# Shaping a Minibinder to a SLAP Domain-Containing Protein

The surface this binder covers is a stretch of β-strands, bordered by helices and loops, on a SLAP domain-containing protein from Bacillaceae. It mixes hydrophobic side chains with polar groups and a few charges. The binder is a helical protein of 79 residues.

Target sequence: MNHKLMFEPSWQKAISPIDRKSITDIFENSTPVQNRVIYTQIRAAMNHRGALLAMVLVQNGTEEAFSIQDLTLQYEERGRGVVAQNSFNLPEIITEANTSMPWTFVFPKSSINQRPLLKDWTVTDSKKSNPFQFDR

Starting binder: NEEEENEFGSYGFQLFVLQQVMVQIMSDFIEEFKKENGRRPTFEEAKKAAEKFLDDFVKPDQKELRKELMEFFKKLWNQ

Folding the sequences together gives this model.
């Protein structure tokens, strides 16, 4: 298996050994999906202004680099459907081929349709449901 | 009134998370500012937005965290 865990280089110094181990454990118990990008939950919280912060392990199971470009993500909770949805465009943030990387996505209060419970949640790409690419 | 249920853990984890969040929020601010004003914001205008971010995401008693995030903003702006 050639899939690996990476942290954004500019932030490697900020993460404590305990938190690094916590994320490493999540990675080691995860199953990336071949030819897909998935978003495995790490931790979610609300800030003081009602924004939802969802940290996920971005797991790039494809053979190409993945950038956060025109990405629309849904935050769902079991039994409650889509609780929040937002679009992200940070093309300089790259997850290499066959690599997992933690990243935190922000869902502003205006993008949240009901109070999150922060339990049994998932993040999915609302624009992609097909693991195939027919690269044009 | 209602606070968040979950903490982000250790100081280093909070710093890591908030640096990522700052990048997103400042990017959105710059794009919206350009749409509304037909120009890029100045450093002082961007700094004011960064201070608002810190007010929203950093509790008043976390002075070192606020300081480190402001230094991170300044580094991003100068790059």
């Amino acid at each position: 298996m050639n899939h690996k865990l990476m942290f954004e280089p500019s932030w490697q110094k900020a993460i404590s050994p305990i938190d690094r181990k916590s994320i490493t454990d999540i990675f080691e118990n995860s199953t990336p999906v071949q030819n897909r990008v998935i978003y495995t939950q790490i931790r979610a919280a609300m800030n003081h202004r009602g924004a939802l912060l969802a940290m996920v392990l971005v797991q790039n199971g494809t053979e190409e680099a993945f950038s956060i470009q025109d990405l629309t993500l849904q935050y769902e909770e079991r039994g409650r459907g889509v609780v929040a949805q937002n679009s992200f465009n940070l093309p300089e943030i790259i997850t290499e081929a066959n690599t997992s990387m933690p990243w935190t996505f922000v869902f502003p209060k205006s993008s949240i349709n009901q109070r999150p419970l922060l339990k049994d949640w998932t993040v999915t790409d609302s624009k992609k449901s097909n693991p195939f690419q027919f690269d044009r | 009134n209602e606070e968040e249920e979950n903490e982000f853990g250790s100081y280093g984890f909070q710093l890591f998370v908030l640096q990522q969040v700052m990048v997103q929020i400042m990017s959105d601010f710059i794009e919206e500012f350009k749409k509304e004003n037909g120009r890029r914001p100045t450093f002082e205008e961007a700094k004011k937005a960064a201070e608002k971010f810190l007010d929203d995401f950093v509790k008043p008693d976390q002075k070192e965290l606020r300081k480190e995030l402001m230094e991170f903003f300044k580094k991003l702006w100068n790059q």

Every structure here, and every gain, loss or tie, is computed rather than measured. Each step mutates the binder and compares the variant with the parent sequence, the best design up to that point.

## Step 1: E5K + F13D

Binder Glu5, in the N-terminal loop, grazes target Leu118. Binder Phe13, in the first helix, rests against target Ile15, Asp19, Ile23, Arg43 and Met55. Introduced together, E5K + F13D is predicted to be neutral for binding, and the parent sequence stays.

Lys5 finds no lasting partner, and Asp13 touches only target Asp19, a like charge. Binder Phe8 gains target Met55, while Phe57 loses target Leu53. That so unpromising a trade costs little suggests the ring at position 13 is dispensable.

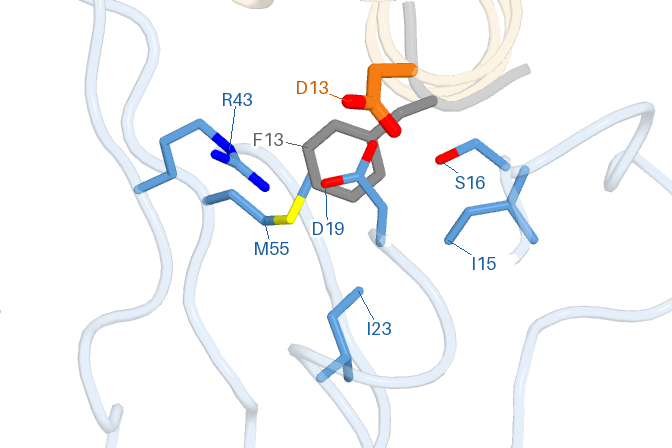
F13D near target Ile15, Asp19, Ile23, Arg43 and Met55, with the old side chain gray, the new one orange and target residues blue. These views use one predicted model apiece and draw its polar contacts as dashes; some don't hold up in repeat predictions, and the text doesn't count them.

## Step 2: F8Y

Binder Phe8 reaches from the N-terminal loop to target Ala45 and Leu53. The model suggests that F8Y leaves affinity about where it was, so it is not kept.

Tyr8 holds target Ala45 but loses Leu53, and the backbone of binder Asp55 gains a hydrogen bond to target Arg49. The added hydroxyl appears to bring no net benefit.

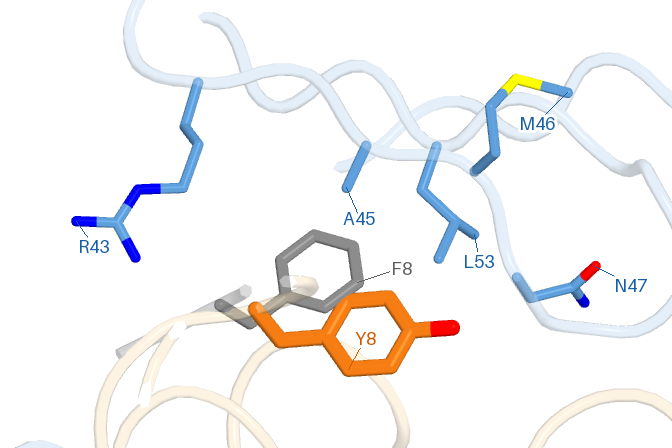
F8Y beside target Arg43, Ala45 and Leu53.

## Step 3: E3R + E7Q

In the same binder loop, Glu3 has no stable target contact and Glu7 only brushes target Arg43. Carrying E3R + E7Q, the binder is predicted to bind much like the parent sequence, which is retained.

Neither new side chain settles on the target, which may be why their charges matter little. Elsewhere, binder Gln24 gains a hydrogen bond to the backbone of target Thr104, and Phe8 loses target Leu53.

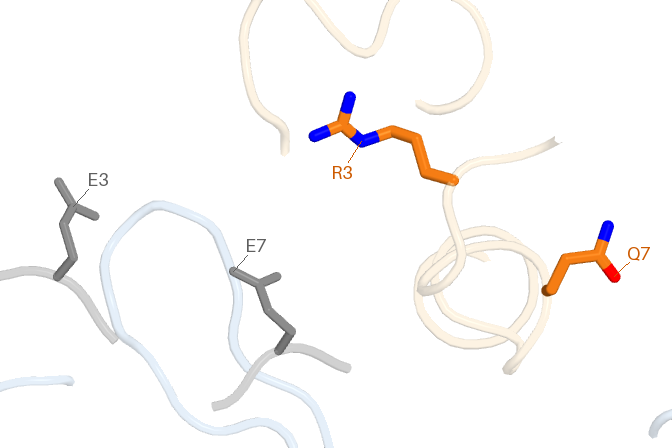
E3R + E7Q, with the old binder laid onto the new pose and no target residue close enough to draw.

## Step 4: I30V + E31Q

Binder Ile30 and Glu31 lie late in the first helix, and neither touches the target consistently. The I30V + E31Q variant is predicted to be a stronger binder and becomes the parent sequence.

Val30 stays out of the interface, but Gln31 hydrogen-bonds to both the side chain and backbone of target Asn89. An amide can donate hydrogen bonds where a carboxylate cannot, a plausible source of the gain, although the two mutations are not tested separately.

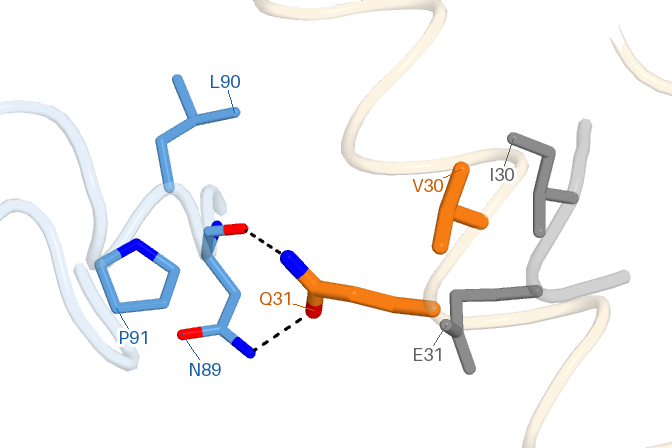
I30V + E31Q near target Asn89, Leu90 and Pro91.

## Step 5: E2D

Binder Glu2, near the N-terminus, has no regular partner on the target. E2D is a neutral change for computed binding and is left behind.

Asp2 keeps the charge and is equally unengaged. Binder Phe13 loses target Ile15, and backbone hydrogen bonds from binder Asp55 and Asp56 to target His48 and Asn47 disappear, with no evident cost.

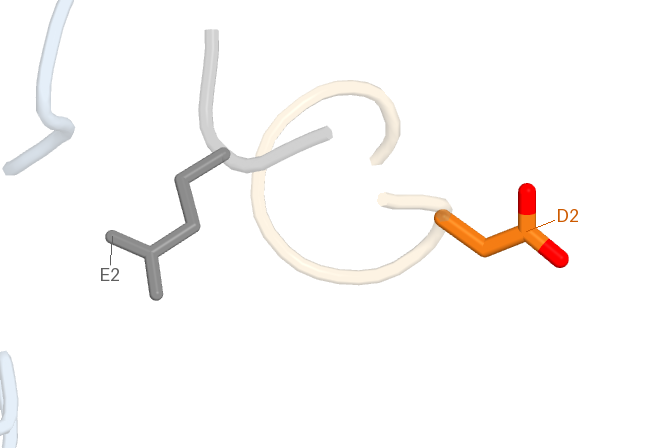
E2D, with the old binder laid onto the new pose and no target residue within drawing range.

## Step 6: F13M

Binder Phe13 spans target Ile15, Asp19, Ile23, Arg43 and Met55. The model suggests that F13M leaves affinity higher than before, and the mutation joins the parent sequence.

Met13 touches just target Asp19 and Met55, and binder Val17, Val21 and Asp55 each lose a contact, so added contact cannot explain the gain. Flexible methionine may fit this partly polar pocket more comfortably than a rigid ring.

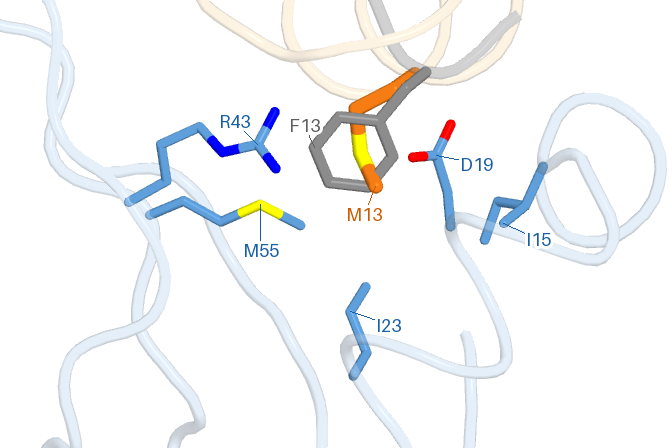
F13M among target Ile15, Asp19, Ile23, Arg43 and Met55.

## Step 7: S10H + Q20I + V21Q

Binder Ser10, in the loop, hydrogen-bonds to target Asp19. In the first helix, Gln20 lies against target Trp11 and Trp103 and hydrogen-bonds to Thr104 and the backbones of Pro102 and Thr104, while binder Val21 meets target Val106. Carrying S10H + Q20I + V21Q, the binder is expected to be weaker, and the variant is discarded.

The binder adopts a different pose. His10 moves to target Ala45 and Met46, Ile20 meets target Ser10, Trp11 and Ala14, and Gln21 has no steady partner. Isoleucine cannot make glutamine's hydrogen bonds, whose loss may help unseat the helix, but any of the three mutations could contribute.

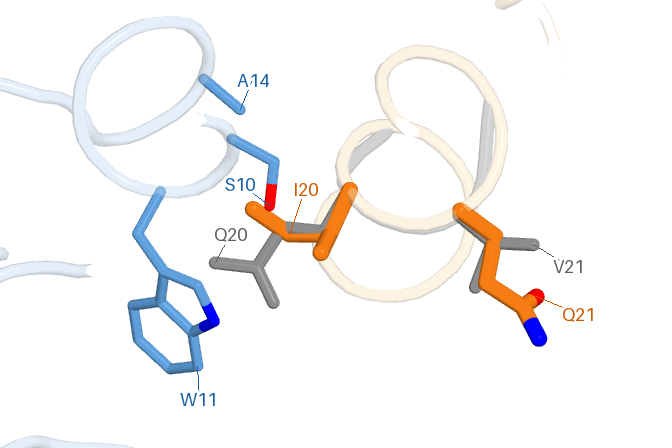
Q20I and V21Q with target Ser10, Trp11 and Ala14, the old binder laid onto the new pose.

## Step 8: V17I + Q20A + F72D

Binder Val17, in the first helix, touches target Thr104, and binder Gln20 bonds to the same strand. Phe72, in the binder's third helix, has no persistent target contact in this parent sequence. The V17I + Q20A + F72D variant is predicted to bind far more weakly and is dropped.

Ile17 reaches target Leu53, Met55 and Thr104, but Ala20 keeps only target Trp11 and makes no hydrogen bonds. That loss is a likely cause. Asp72, still away from the target, might also destabilize the binder by placing a charge where a hydrophobic ring was.

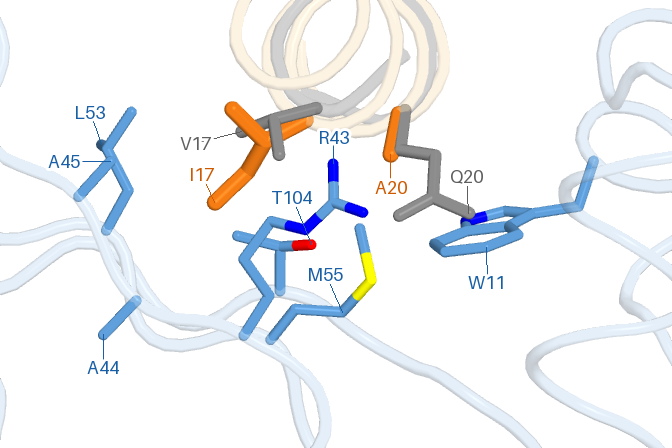
V17I and Q20A near target Trp11, Leu53, Met55 and Thr104, the old binder laid onto the new pose.

## Step 9: V17H + D56L + F72I

Binder Val17 sits on target Thr104, Asp56 in the second helix forms a salt bridge with target Arg49, and binder Phe72 lies off the interface. Introduced into this binder, V17H + D56L + F72I is a large predicted setback, so the parent sequence stands.

The model cannot place the variant reliably, leaving its contacts unknown. Leucine cannot form the salt bridge, and histidine may crowd the target's strands, but these effects cannot be separated.

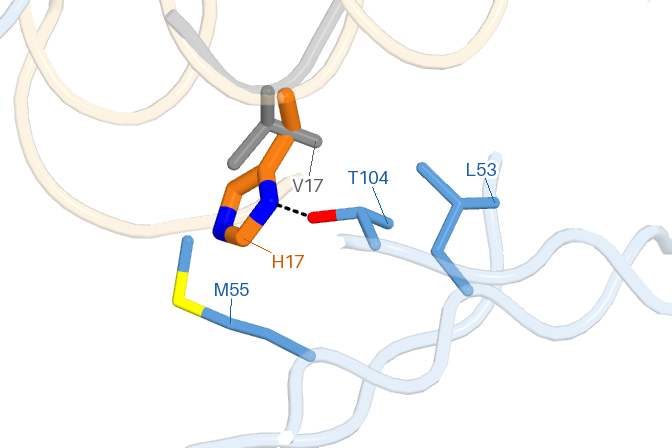
V17H beside target Leu53, Met55 and Thr104.

## Step 10: V23I + Q24D + F57I

In the binder's first helix, Val23 touches target Trp103, while Gln24 meets target Leu90 and Trp103 and hydrogen-bonds to the backbones of Thr104 and Val106. Binder Phe57, in the second helix, covers target Asn47 and Val106. The model suggests that V23I + Q24D + F57I leaves affinity far lower, and it is not adopted.

No trustworthy pose emerges. Aspartate is shorter than glutamine and brings a charge to hydrophobic neighbors, while isoleucine lacks phenylalanine's reach. Either could outweigh the conservative change at position 23.

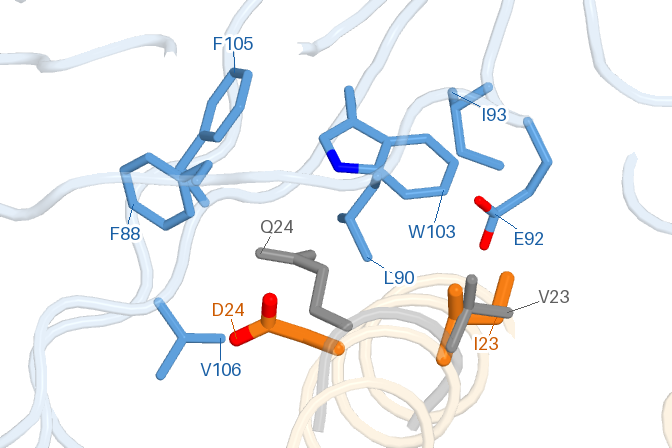
V23I and Q24D near target Phe88, Leu90, Trp103 and Val106.

## Step 11: V23M + F72M

Binder Val23 leans on target Trp103, and binder Phe72 has no steady contact. Carrying V23M + F72M, the binder is probably no different from the parent sequence in predicted binding, so neither mutation is kept.

Met23 retains target Trp103 and extends to Ile93, while Met72 remains apart. Position 23 seems to have room for a longer side chain without needing one.

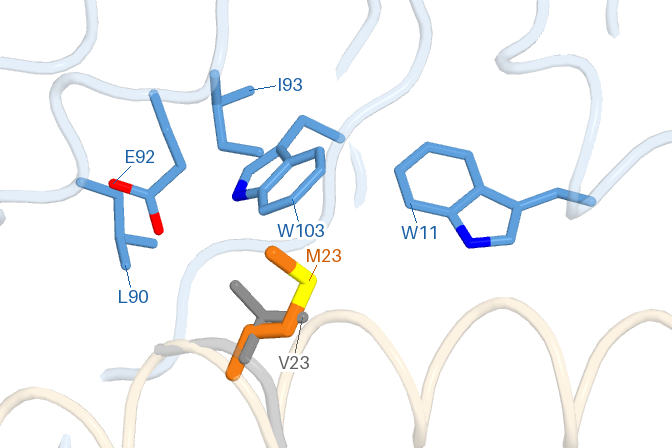
V23M beside target Leu90, Ile93 and Trp103.

## Step 12: F16A + V23T + S27K

Along the binder's first helix, Phe16 contacts target Trp11, Met55 and Pro102, Val23 contacts target Trp103, and Ser27 skims target Asn89 and Leu90. The F16A + V23T + S27K variant is about level with the parent sequence in modelled binding and does not replace it.

Ala16 keeps only target Trp11, adding a backbone hydrogen bond to it, and Thr23 just reaches target Leu90. Lys27 lies against target Leu90 and forms a salt bridge with Glu92. Binder Gln20 gains a bond to target Glu8, while Gln31 loses its bond to the Asn89 backbone. New polar contacts may offset the lost packing.

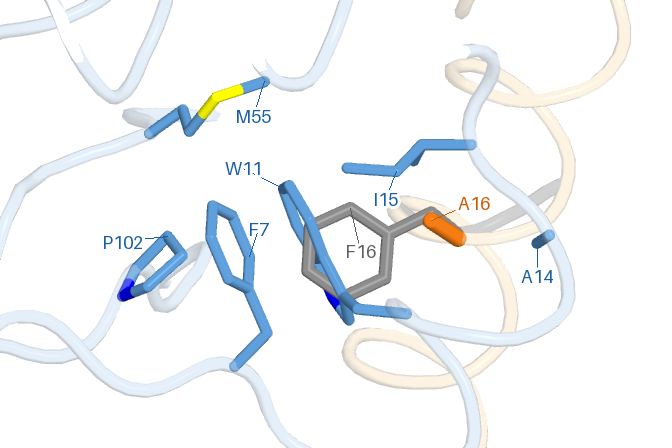
F16A near target Trp11, Met55 and Pro102.

## Step 13: I25V + F57H

Binder Ile25, in the first helix, makes no regular target contact, whereas binder Phe57 covers target Asn47 and Val106. Introduced together, I25V + F57H is a setback for predicted binding and is set aside.

Val25 stays unengaged, and His57 only grazes target Asn47. The smaller, more polar ring probably suits target Val106 poorly. Binder Lys52 also approaches the like charge of target Arg49, and Gln31 loses its bond to the Asn89 backbone, although binder Gln24 gains packing against target Val106.

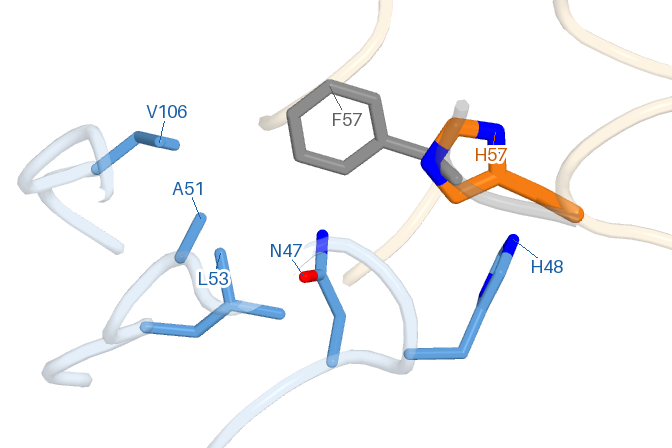
F57H among target Asn47, Ala51, Leu53 and Val106.

## Step 14: V17F + V58Q

Binder Val17 rests on target Thr104, and Val58, in the loop after the second helix, lightly touches target His48. The model suggests that V17F + V58Q leaves affinity much lower than before, and the parent sequence is unchanged.

The variant has no dependable pose. Isoleucine, histidine and phenylalanine at position 17 have all accompanied large losses, hinting at limited space, though always alongside other mutations.

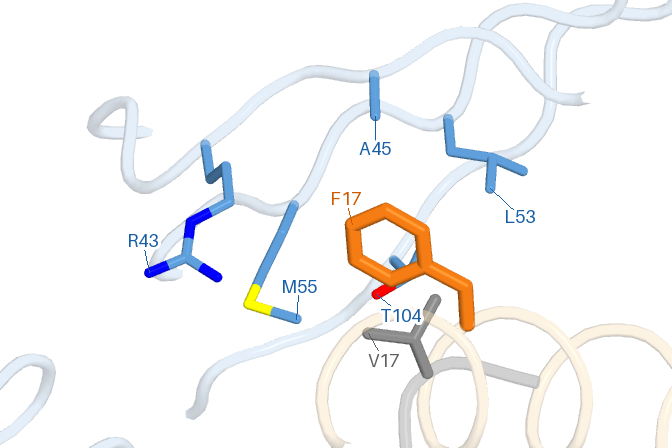
V17F near target Leu53, Met55 and Thr104.

## Step 15: V17S + Q20H

Binder Val17 and Gln20, a helical turn apart, both face target Thr104, and Gln20 also engages target Trp11, Pro102 and Trp103. Carrying V17S + Q20H, the binder is predicted to be stronger, and this variant becomes the parent sequence.

Ser17 still touches target Thr104. His20 lies against target Trp11, Trp103 and Thr104 and hydrogen-bonds to the Thr104 side chain and backbone. Binder Val21 gains target Thr104 and Phe57 gains Leu53, while binder Gln24 and Gln31 each lose a bond to the target backbone. A small residue beside a compact polar ring may seat the helix better, but the credit belongs to the pair.

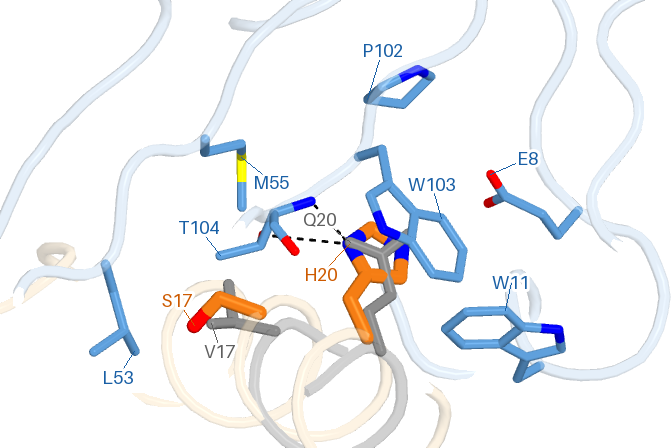
V17S + Q20H facing target Trp11, Pro102, Trp103 and Thr104.

## Step 16: H20F + K59T

Binder His20 bonds to target Thr104 and touches Trp11 and Trp103. Binder Lys59, in the loop after the second helix, meets target His48. The H20F + K59T variant is expected to bind far more weakly than the parent sequence and is rejected.

Its placement is uncertain. Phenylalanine lacks the ring nitrogens that bond to target Thr104, a likely problem, though shortening Lys59 may contribute.

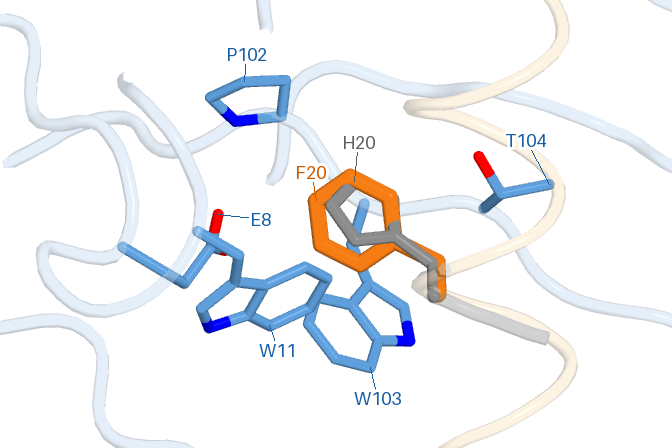
H20F near target Trp11, Trp103 and Thr104, the variant laid onto the earlier design's pose.

## Step 17: H20Y

Binder His20, bonded to target Thr104 beside Trp11 and Trp103, now changes alone. Introduced into this binder, H20Y is a major setback for predicted binding, so histidine stays.

Again no reliable pose is found, and here position 20 alone is responsible. Tyrosine can hydrogen-bond, but its hydroxyl sits at the tip of a larger ring, probably too far out to serve target Thr104.

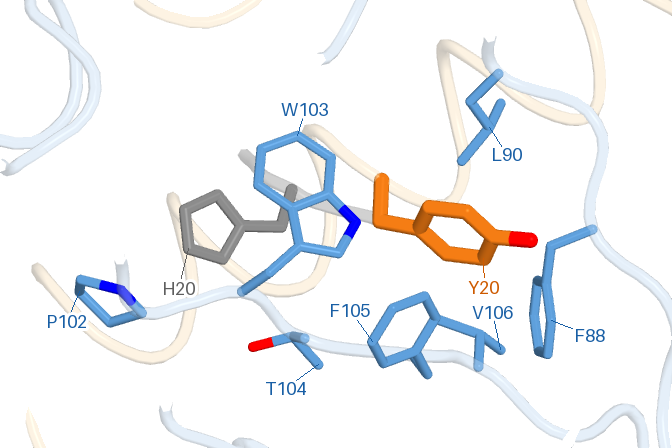
H20Y near target Pro102, Trp103, Thr104 and Val106.

## Step 18: E7P + Q14E + V23I

Binder Glu7 brushes target Arg43 and Ala45, Gln14 in the first helix has no lasting partner, and binder Val23 touches target Trp11 and Trp103. The model suggests that E7P + Q14E + V23I leaves affinity higher, and all three enter the parent sequence.

Pro7 skims target Arg43, Ala44 and Ala45, Glu14 stays unengaged, and Ile23 contacts only target Trp103. Binder Ser17 gains a hydrogen bond to target Thr104, while Phe8 loses packing against target Arg43, Ala44 and Met55. The new bond, or a loop stiffened by proline, may help, but no single mutation can be credited.

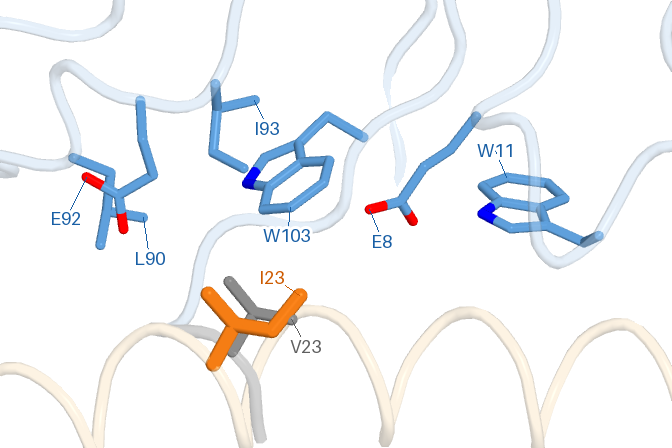
V23I beside target Trp11, Leu90, Ile93 and Trp103.

## Step 19: E5D + N6S + H20Q

Binder Glu5 and Asn6 have no stable target contacts here, while His20 lies against target Trp103 and bonds to Thr104. Carrying E5D + N6S + H20Q, the binder is predicted to be far weaker, and the parent sequence is retained.

Asp5 and Ser6 remain unengaged. Gln20 keeps histidine's contacts and adds target Trp11 and a hydrogen bond to the Pro102 backbone, so the contacts do not explain the loss. Histidine may suit the Ser17 background better, or the loop mutations may matter indirectly.

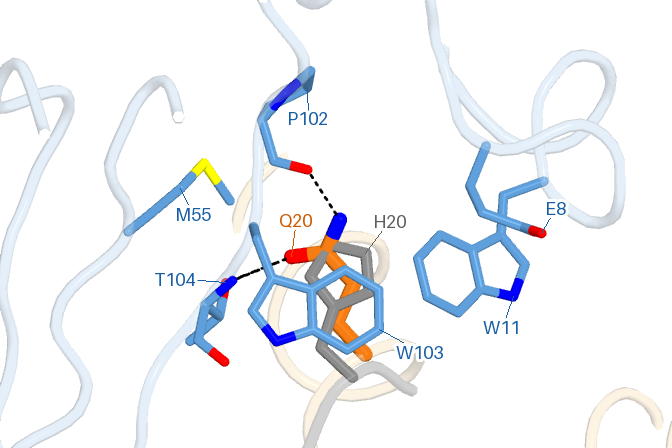
H20Q facing target Trp11, Pro102, Trp103 and Thr104.

## The resulting design

The best design is the variant from step 18, carrying E7P + F13M + Q14E + V17S + Q20H + V23I + I30V + E31Q. It is predicted to bind far better than the starting binder, with a confidently modelled interface.

Final binder: NEEEENPFGSYGMELFSLQHVMIQIMSDFVQEFKKENGRRPTFEEAKKAAEKFLDDFVKPDQKELRKELMEFFKKLWNQ

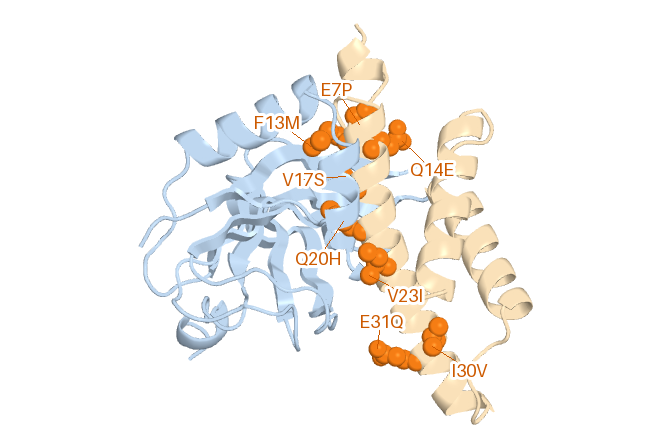
The whole final complex, with the target pale blue, the binder pale orange and side chains that differ from the start as orange spheres.

## What this target asks of a binder

The predictions favor a first helix anchored on target Trp103 and Thr104. Binder position 20 does best with a compact side chain that hydrogen-bonds to Thr104, particularly histidine paired with a small serine at position 17.

Around this polar center, the models favor hydrophobic cover: binder Met13 against target Ile23 and Met55, Val21 and Phe57 over target Leu53 and Val106, and Ile23 on target Trp103. Binder Phe8 meets target Ala45 and Leu53, and Phe16 meets Trp11, though positions 8, 16 and 23 tolerate some substitution. Binder Gln24 lies against target Phe88 and Leu90. Binder Ser10 bonds to target Asp19, and Asp56 pairs with target Arg49. Gln31 arrives with a gain but is absent from the final interface.

The predictions disfavor tyrosine at binder position 20. With less certainty, since the mutations come in groups, they also disfavor nonpolar residues there, anything larger than valine at 17, aspartate at 24, and the loss of Asp56 or Phe57. Charge changes at the binder's loose N-terminus appear to offer little.